The target is a ribosomal L7Ae/L30e/S12e/Gadd45 family protein from a Candidatus Woesearchaeota archaeon, possibly just one domain of it.

Target sequence: MAKPSDESGEIKKLLDAGKLVVGTDRTMKHLKNGSAKKVFLSKNVSQETHADVERYARLGGVDVVHAQLTSDEFGALCRRPFGISVLSVAKE

Starting nanobody, numbered sequentially along the chain: EVQLQASGGGLVQAGGSLRLSCAASRSVVSIKSFGWYRQAPGKQRELVASIFSSGLLDYPDSVKGRFAISRDNAENTVYLQMNSLKPEDTAVYYCNTAGSENTQFWGQGTQVTVSS

The predicted pose of the binder on its target:
């Protein structure tokens, strides 16, 4: 039982497995299509993005994790040179 | 419009050092972060250094401790200090800047060749 009280470990495993959806736009598309399984929000996600994600996640029964990592830290974790506010996992 | 100019490449012996520079055009309004990538023949482009607007730095294990990214906000310029170079560091190096996750801009690369 790895302790992913630190969600970064879970995110890294998903990234390495090629299962991580990166970015707000792609995540919102999955949420609206009912194909999202789980969403991670950065600590500093904007109020607008937070509200949008929560609305669609609640409608679809999708888990939303409010991470302790900032958007810059999400970017670094995903090996992107820019901040990322939203990550997700698609069904299947 | 944004134009990026990477420079400072060249031929160096293993164990040596090089410093790359990347200057953005003076018309850049909101560059928030920079990254250095490299691409060796037959390989995919690889991110080797990031500097975020927050000051956070990131490096893959293959270069950690050997490469250092820095920026000069007044000159809108980013540097990559490469130390303890190895033949496997041979590649074309590119700099990139992004204002958001979908607004990346690519510059011309500079060749780095490390001889054994």
């Amino acid at each position: 039982m790895a302790k992913p009280s630190d969600e970064s470990g879970e995110i890294k495993k998903l990234l390495d497995a090629g299962k991580l959806v990166v970015g707000t736009d792609r995540t919102m598309k999955h949420l609206k299509n009912g194909s999202a399984k789980k969403v991670f929000l950065s600590k500093n996600v904007s109020q607008e993005t937070h509200a949008d994600v929560e609305r669609y996640a609640r409608l679809g029964g999708v888990d939303v994790v409010h991470a302790q990592l900032t958007s810059d830290e999400f970017g670094a974790l995903c090996r992107r040179p820019f901040g990322i506010s939203v990550l997700s996992v698609a069904k299947e | 419009e944004v134009q990026l100019q990477a420079s400072g490449g060249g031929l160096v012996q293993a164990g040596g050092s090089l410093r790359l520079s990347c200057a953005a055009s003076r018309s850049v309004v909101s560059i928030k972060s920079f990254g250095w990538y490299r691409q060796a023949p037959g390989k995919q482009r690889e991110l080797v250094a990031s500097i975020f607007s927050s000051g956070l730095l990131d490096y893959p294990d293959s270069v950690k401790g050997r490469f250092a990214i820095s920026r000069d906000n007044a000159e809108n310029t980013v540097y990559l200090q490469m130390n303890s170079l190895k033949p496997e560091d041979t590649a074309v190096y590119y700099c990139n800047t992004a204002g958001s996750e979908n607004t990346q801009f690519w510059g011309q690369g500079t060749q780095v060749t490390v001889s054994s």

All the structures and effects described here are computed rather than measured, and they may not reflect real binding.

## Round 1: position 99

The first mutation is p.Gly99Ala, in the binder's CDR3 loop, where the glycine has no steady contact with the target. Swap it in and the binder is predicted to end up a stronger one than the starting design, so it becomes the incumbent.

Ala99 makes no steady contact either, but the binder's Asn102 gains a hydrogen bond to the target's Asp25. Alanine allows fewer backbone conformations than glycine, so the benefit may come from settling the loop and repositioning its other residues.

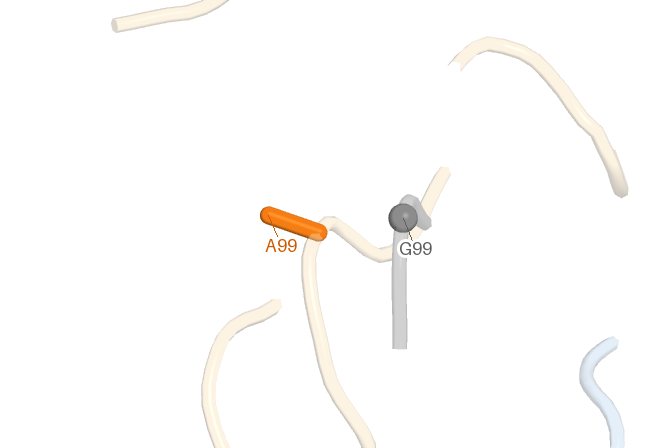
Close-up of p.Gly99Ala, with old side chains gray, new ones orange and target residues blue, although here no target residue is near enough to be drawn. Dashes in these pictures mark polar contacts in a single prediction; some don't hold up in repeat predictions, and the text doesn't count them.

## Round 2: position 52

Next comes p.Phe52Ala, in CDR2. The phenylalanine lies against the target's helical Asp72, Gly75 and Ala76 and its loop residues Pro81 and Phe82. This mutation is expected to make the nanobody bind far worse, and it is dropped.

The variant has no reliable docked position, so there are no new contacts to read. Glycine and alanine leave room on a helix surface for a flat ring, and a methyl group probably cannot fill that space or bridge from helix to loop.

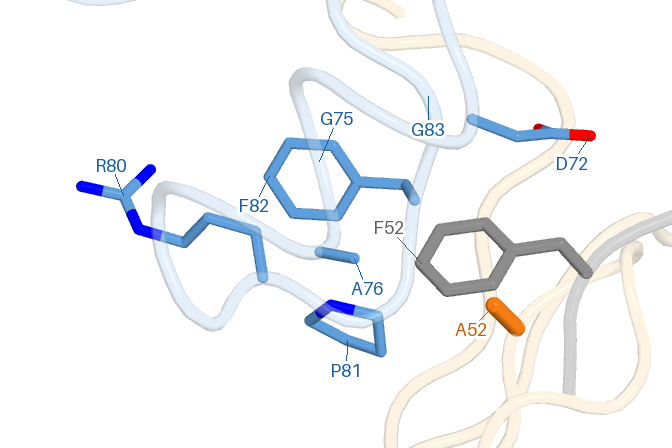
Close-up of p.Phe52Ala, with target residues including Asp72, Gly75, Ala76, Pro81 and Phe82.

## Round 3: position 50

The mutation p.Ser50Thr changes a CDR2 serine that rests against the target's Pro81. Per the model, it probably leaves recognition of the target intact, and the incumbent stays.

Thr50 rests against the same proline. Threonine keeps the hydroxyl and adds a methyl group, which the site seems to accommodate without reward.

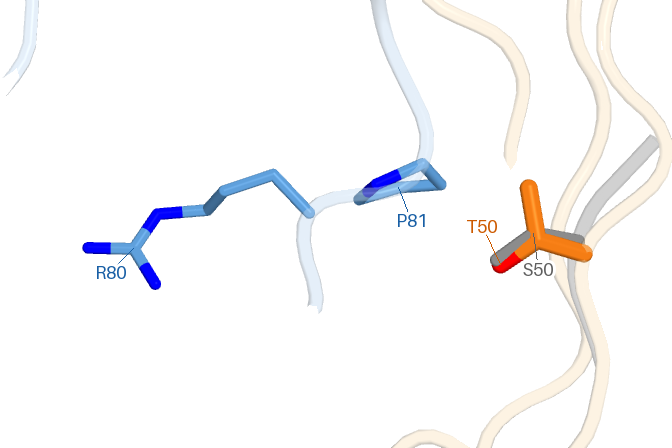
Close-up of p.Ser50Thr beside the target's Arg80 and Pro81.

## Round 4: position 33

In CDR1, p.Ser33Lys replaces a serine that sits against the target's Phe82 in the incumbent and that hydrogen-bonds to the backbone of the target's Pro81 in the starting design. The takeaway is that predicted binding deteriorates sharply, so the serine stays.

The lysine variant cannot be placed on the target with confidence. A long, charged side chain is probably hard to house where a small one approaches the target's loop so closely.

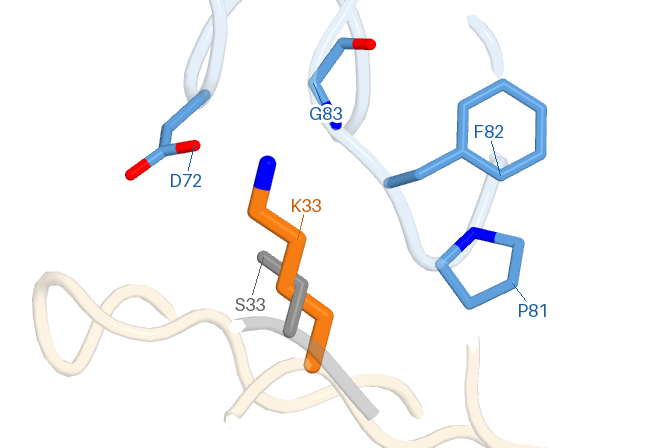
Close-up of p.Ser33Lys with the target's Asp72, Pro81, Phe82 and Gly83.

## Round 5: position 34

One residue along, p.Phe34Ile alters a binder phenylalanine that only grazes the target's Pro81. For this variant the computed affinity declines, and it is set aside.

Ile34 grazes the proline too, so the contacts do not explain the loss. The ring may help support the binder's own structure in a way that a smaller, branched side chain cannot.

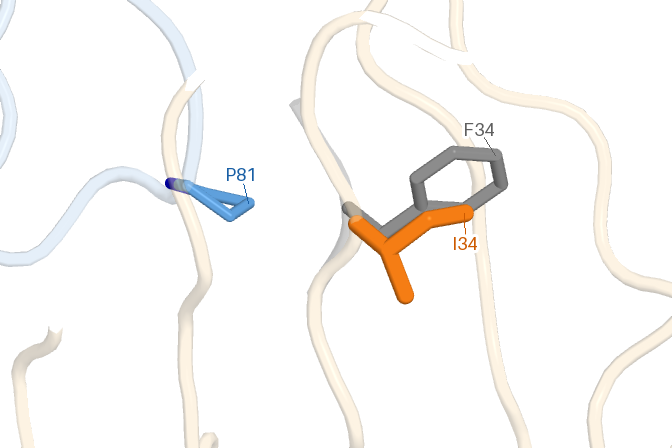
Close-up of p.Phe34Ile near the target's Pro81.

## Round 6: positions 53 and 102

Two mutations arrive together in p.Ser53Arg/p.Asn102Ala. The binder's Ser53, in CDR2, brushes the target's Asp72, while its Asn102, in CDR3, hydrogen-bonds to the target's Asp25. Judged against the incumbent, the variant's modelled hold on the target is firmer, and both mutations are carried forward.

Arg53 still only brushes Asp72, and Ala102 has no steady contact. The binder's Glu101 gains a salt bridge to the target's Arg80, giving up its packing against Gly23 and its hydrogen bond to the Thr24 backbone. A positive charge near the target's acidic Asp72 and Glu73 could help, as could a rearranged CDR3, but neither mutation is tested alone. The bond to Asp25 appears dispensable.

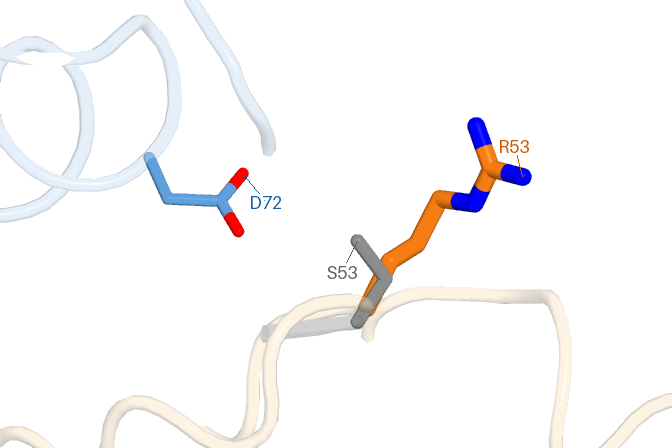
Close-up of p.Ser53Arg beside the target's Asp72.

## Round 7: position 103

The mutation p.Thr103Ile replaces a CDR3 threonine that has no steady target contact. With it, the binder is predicted to bind much as the incumbent does, and the change is not kept.

Ile103 also fails to engage the target. In this version of the loop, the extra hydrophobic surface seems to have nothing to lie against.

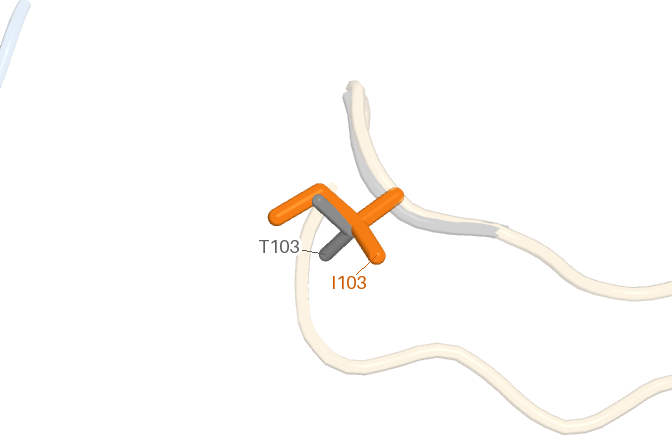
Close-up of p.Thr103Ile, with no target residue near enough to be drawn.

## Round 8: position 98

With p.Ala98Leu, the change falls on a CDR3 alanine that is in contact with the target's Phe82. It makes the nanobody bind far worse in the prediction, so the incumbent stands.

No dependable complex emerges. Leucine might look like a good partner for an aromatic ring, but the likely problem is space: its extra carbons would crowd the target's loop or the neighbouring parts of the binder.

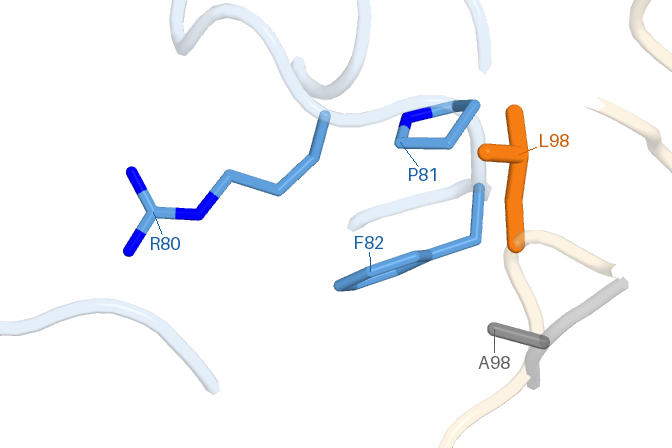
Close-up of p.Ala98Leu, laid onto the earlier design's pose, with the target's Arg80, Pro81 and Phe82.

## Round 9: positions 34, 50, 52 and 96

This round combines p.Phe34Val/p.Ser50Thr/p.Phe52Gln/p.Asn96Gln. The binder's Phe34 and Asn96 lightly touch the target's Pro81, Ser50 rests against it, and Phe52 spans the target's helix and its Pro81–Phe82 loop. Per the model, the combination probably impairs recognition severely, and none of it is kept.

The binding position becomes uncertain. Losing the ring at 52 is a natural suspect after round 2, and round 5 also casts suspicion on position 34, whereas Thr50 is tolerated alone. This variant cannot apportion the blame.

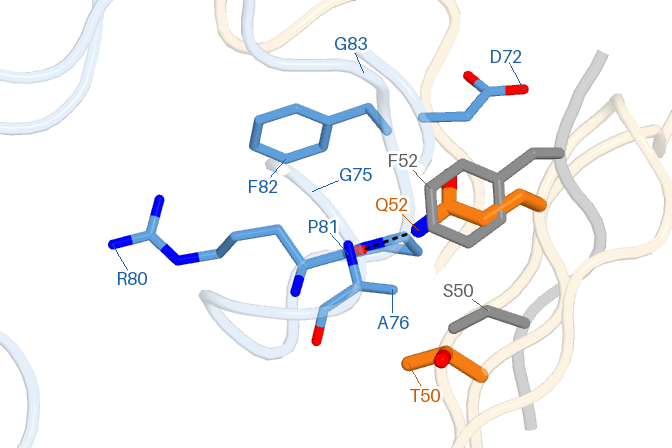
Close-up of p.Phe52Gln and p.Ser50Thr, with target residues including Asp72, Gly75, Ala76, Pro81 and Phe82.

## Round 10: positions 28, 31, 100 and 103

The set p.Val28Thr/p.Ile31Glu/p.Ser100Tyr/p.Thr103Ile reaches both CDR1 and CDR3. Of the old residues, Ser100 skims the target's Phe82, and the others have no steady target contact. The takeaway is that predicted binding improves, and the whole set passes into the new incumbent.

Thr28, Glu31 and Tyr100 make no steady contact, but Ile103 now lies against the target's Pro81 and Phe82. The binder's Ser33 regains its hydrogen bond to the Pro81 backbone. Its Glu101 leaves the target's Arg80 and returns to Gly23 and the Thr24 backbone.

Ile103 alone makes no difference in round 7, so its companions may reshape the loops and bring it within reach of a hydrophobic patch that suits it. The credit belongs to the combination.

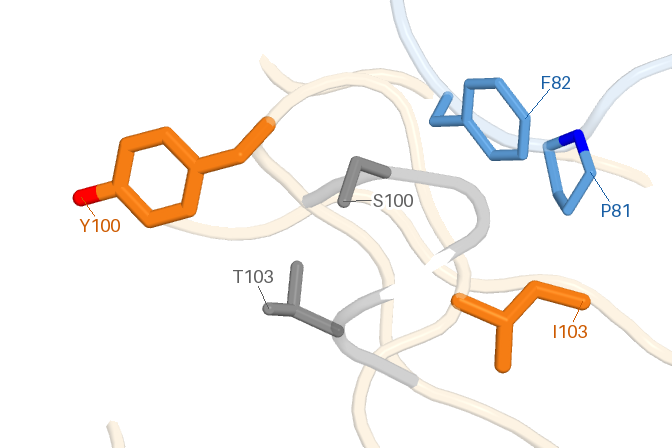
Close-up of p.Thr103Ile and p.Ser100Tyr, with the old binder laid onto the new pose, beside the target's Pro81 and Phe82.

## Round 11: position 33

The mutation p.Ser33Asn replaces the serine that now hydrogen-bonds to the backbone of the target's Pro81. For this variant the computed affinity falls steeply, and it is discarded.

Asn33 makes only glancing contact with the target's Pro81, Phe82 and Gly83. The serine's hydrogen bond is gone, as is the one from the backbone of the binder's Ser54 to the target's Asp72. Asparagine can donate hydrogen bonds, but it is bulkier than serine and may nudge the binder out of place. Together with the lysine result, this suggests a tight size limit.

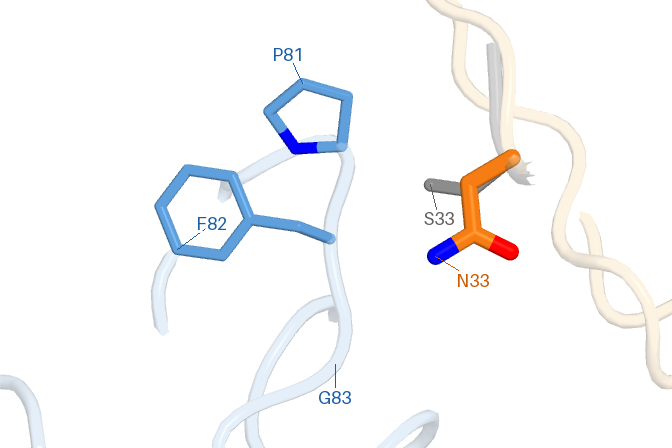
Close-up of p.Ser33Asn with the target's Pro81, Phe82 and Gly83.

## Round 12: position 52

Here p.Phe52Ile exchanges the ring that covers the target's Asp72, Gly75, Ala76, Pro81 and Phe82 for a branched hydrocarbon. Judged against the incumbent, the variant's modelled hold is far looser, so Phe52 remains.

The model finds no convincing way to dock it. Hydrophobicity alone seems insufficient, since isoleucine lacks the reach and the flat face of phenylalanine.

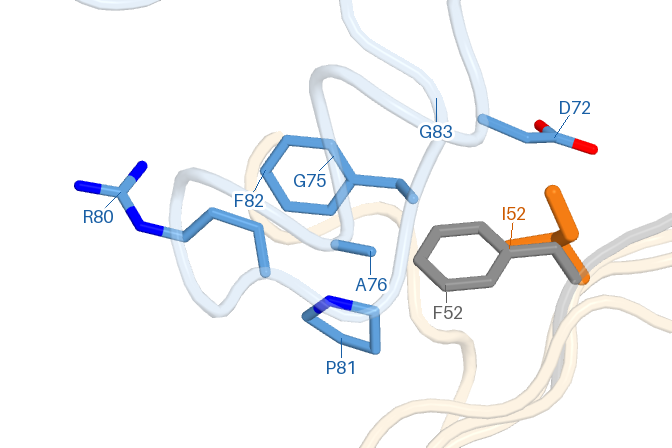
Close-up of p.Phe52Ile, laid onto the earlier design's pose, with target residues including Asp72, Gly75, Ala76, Pro81 and Phe82.

## Round 13: position 52

The mutation p.Phe52Arg puts a positive charge in place of the same ring, whose contacts include the target's acidic Asp72. Swap it in and the binder is expected to end up much weaker, leaving the incumbent in place.

Again the complex is too uncertain to show contacts. Arginine could in principle pair with the aspartate, but the rest of this patch is largely nonpolar. Every substitution tried here fits the idea that the site needs a broad, uncharged ring.

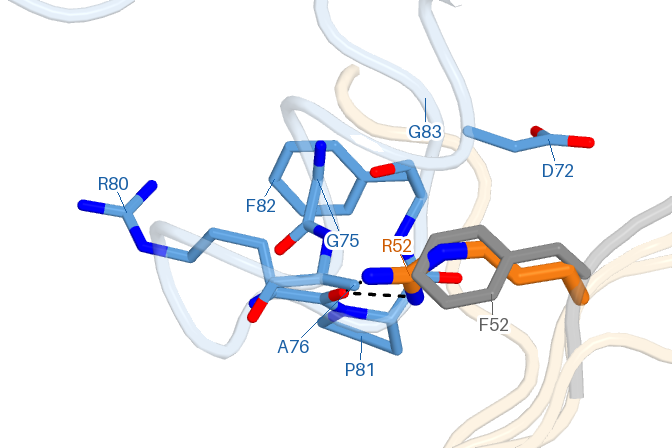
Close-up of p.Phe52Arg, with target residues including Asp72, Gly75, Ala76, Pro81 and Phe82.

## Round 14: position 98

In CDR3, p.Ala98Gly removes the methyl group of the alanine that meets the target's Phe82. This is predicted to make the nanobody bind better, and the variant becomes the incumbent.

Gly98 only just reaches Phe82. The binder's Glu101 stops packing against that ring and gains a hydrogen bond to the backbone of Val86, in a strand of the target. Less bulk or more backbone freedom at 98 may let CDR3 settle into this arrangement, which agrees with the poor showing of leucine.

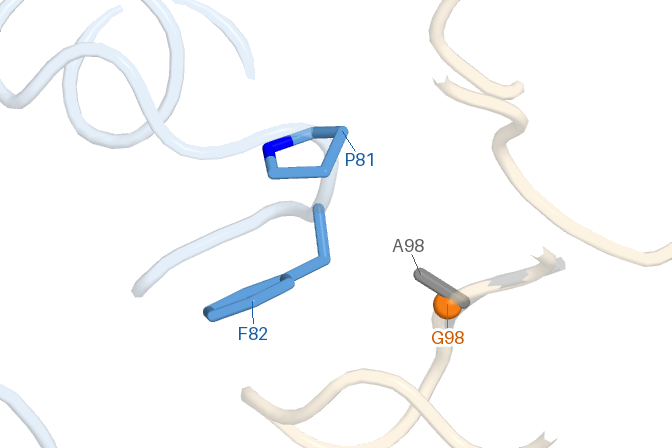
Close-up of p.Ala98Gly beside the target's Pro81 and Phe82.

## Round 15: positions 34, 54, 59 and 102

The combination is p.Phe34Ile/p.Ser54Ala/p.Tyr59Met/p.Ala102Gly. The binder's Ser54 hydrogen-bonds to the target's Asp72 through both backbone and side chain. Phe34 and Ala102 lightly touch the target's Pro81 and Phe82 respectively, and Tyr59 has no steady contact. Per the model, the set probably does serious harm to recognition, and it is not adopted.

No trustworthy docking results. Alanine lacks the hydroxyl that bonds to Asp72, and Ile34 is unfavorable alone in round 5. Both could contribute, though the other mutations cannot be cleared.

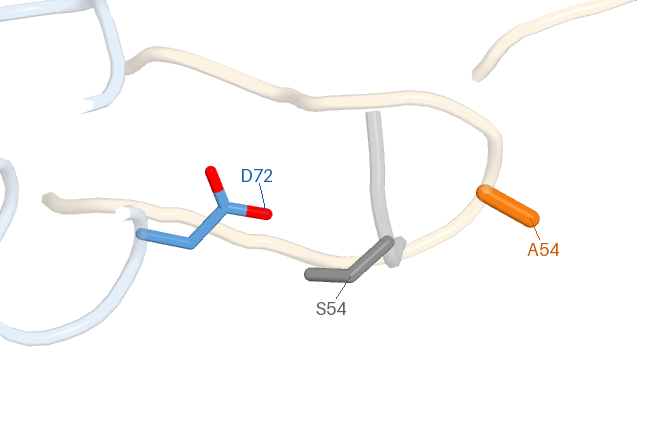
Close-up of p.Ser54Ala, laid onto the earlier design's pose, with the target's Asp72.

## Round 16: positions 59, 96, 102 and 103

This round brings p.Tyr59Arg/p.Asn96His/p.Ala102Tyr/p.Ile103Val. The binder's Tyr59 has no steady contact, Asn96 grazes the target's Pro81, Ala102 grazes its Phe82, and Ile103 lies against both. The takeaway is that predicted binding deteriorates greatly, and the incumbent is retained.

New contacts do form: Arg59 brushes the target's Arg79, His96 presses against Pro81, and Tyr102 both packs against and hydrogen-bonds to Asp25. However, Val103 loses steady contact, the binder's Ser33 loses its bond to the Pro81 backbone, and its Glu101 lets go of the target's Gly23 and the Thr24 backbone. The gains seem a poor trade for these losses, although no single mutation can be held responsible.

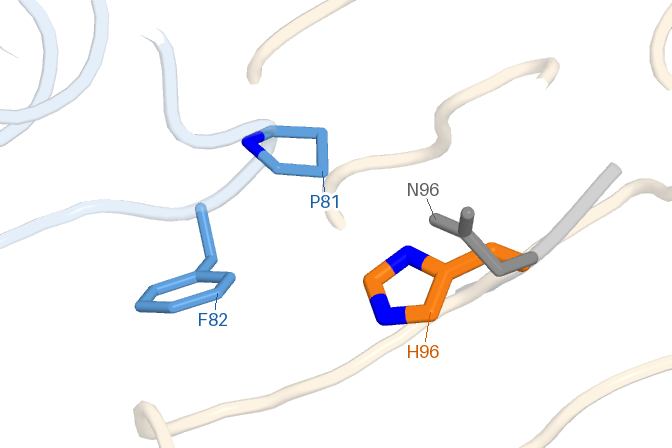
Close-up of p.Asn96His with the target's Pro81 and Phe82.

## What the predictions favor

The best design is the incumbent from round 14, carrying p.Val28Thr/p.Ile31Glu/p.Ser53Arg/p.Ala98Gly/p.Gly99Ala/p.Ser100Tyr/p.Asn102Ala/p.Thr103Ile. It is predicted to bind far better than the starting nanobody, with a confidently modelled interface.

Final sequence: EVQLQASGGGLVQAGGSLRLSCAASRSTVSEKSFGWYRQAPGKQRELVASIFRSGLLDYPDSVKGRFAISRDNAENTVYLQMNSLKPEDTAVYYCNTGAYEAIQFWGQGTQVTVSS

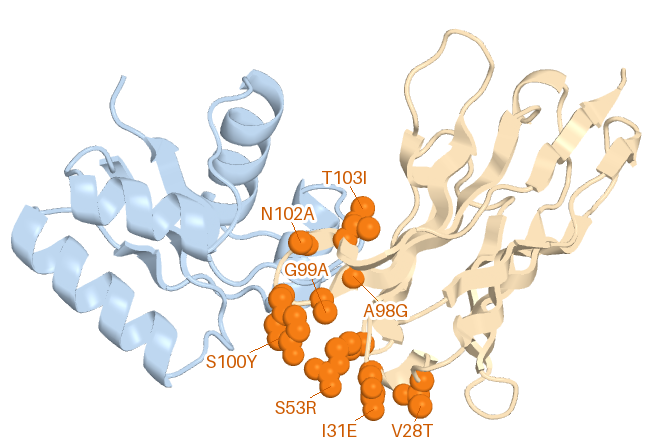
The whole final complex, with the target pale blue, the binder pale orange and the side chains that differ from the start shown as orange spheres.

The predictions favor a binder that closes around the target's Pro81–Phe82 loop and the adjoining helix. Phenylalanine at binder position 52 bridges the two. The binder's framework residues Tyr37 and Leu47, a serine or threonine at 50, and Ile103, in a suitable loop context, also surround Pro81. Along the helix, the binder's Ser54 hydrogen-bonds to Asp72, Leu56 lies against Asp72 and Glu73, and Asp58 rests against Ala76.

The target's backbone supplies the other anchors. The binder's small Ser33 bonds to that of Pro81. Its Glu101 bonds to that of Thr24, Ser85 and Val86 and to the Thr24 side chain, while packing against Gly23, Thr24 and Ile84. Glycine at binder position 98 and alanine at 99 appear to help indirectly, by shaping CDR3.

The predictions argue against giving up the binder's rings at 52 and 34, enlarging residues 33 or 98, and adding peripheral contacts, such as those to the target's Asp25, at the expense of the central packing and backbone hydrogen bonds.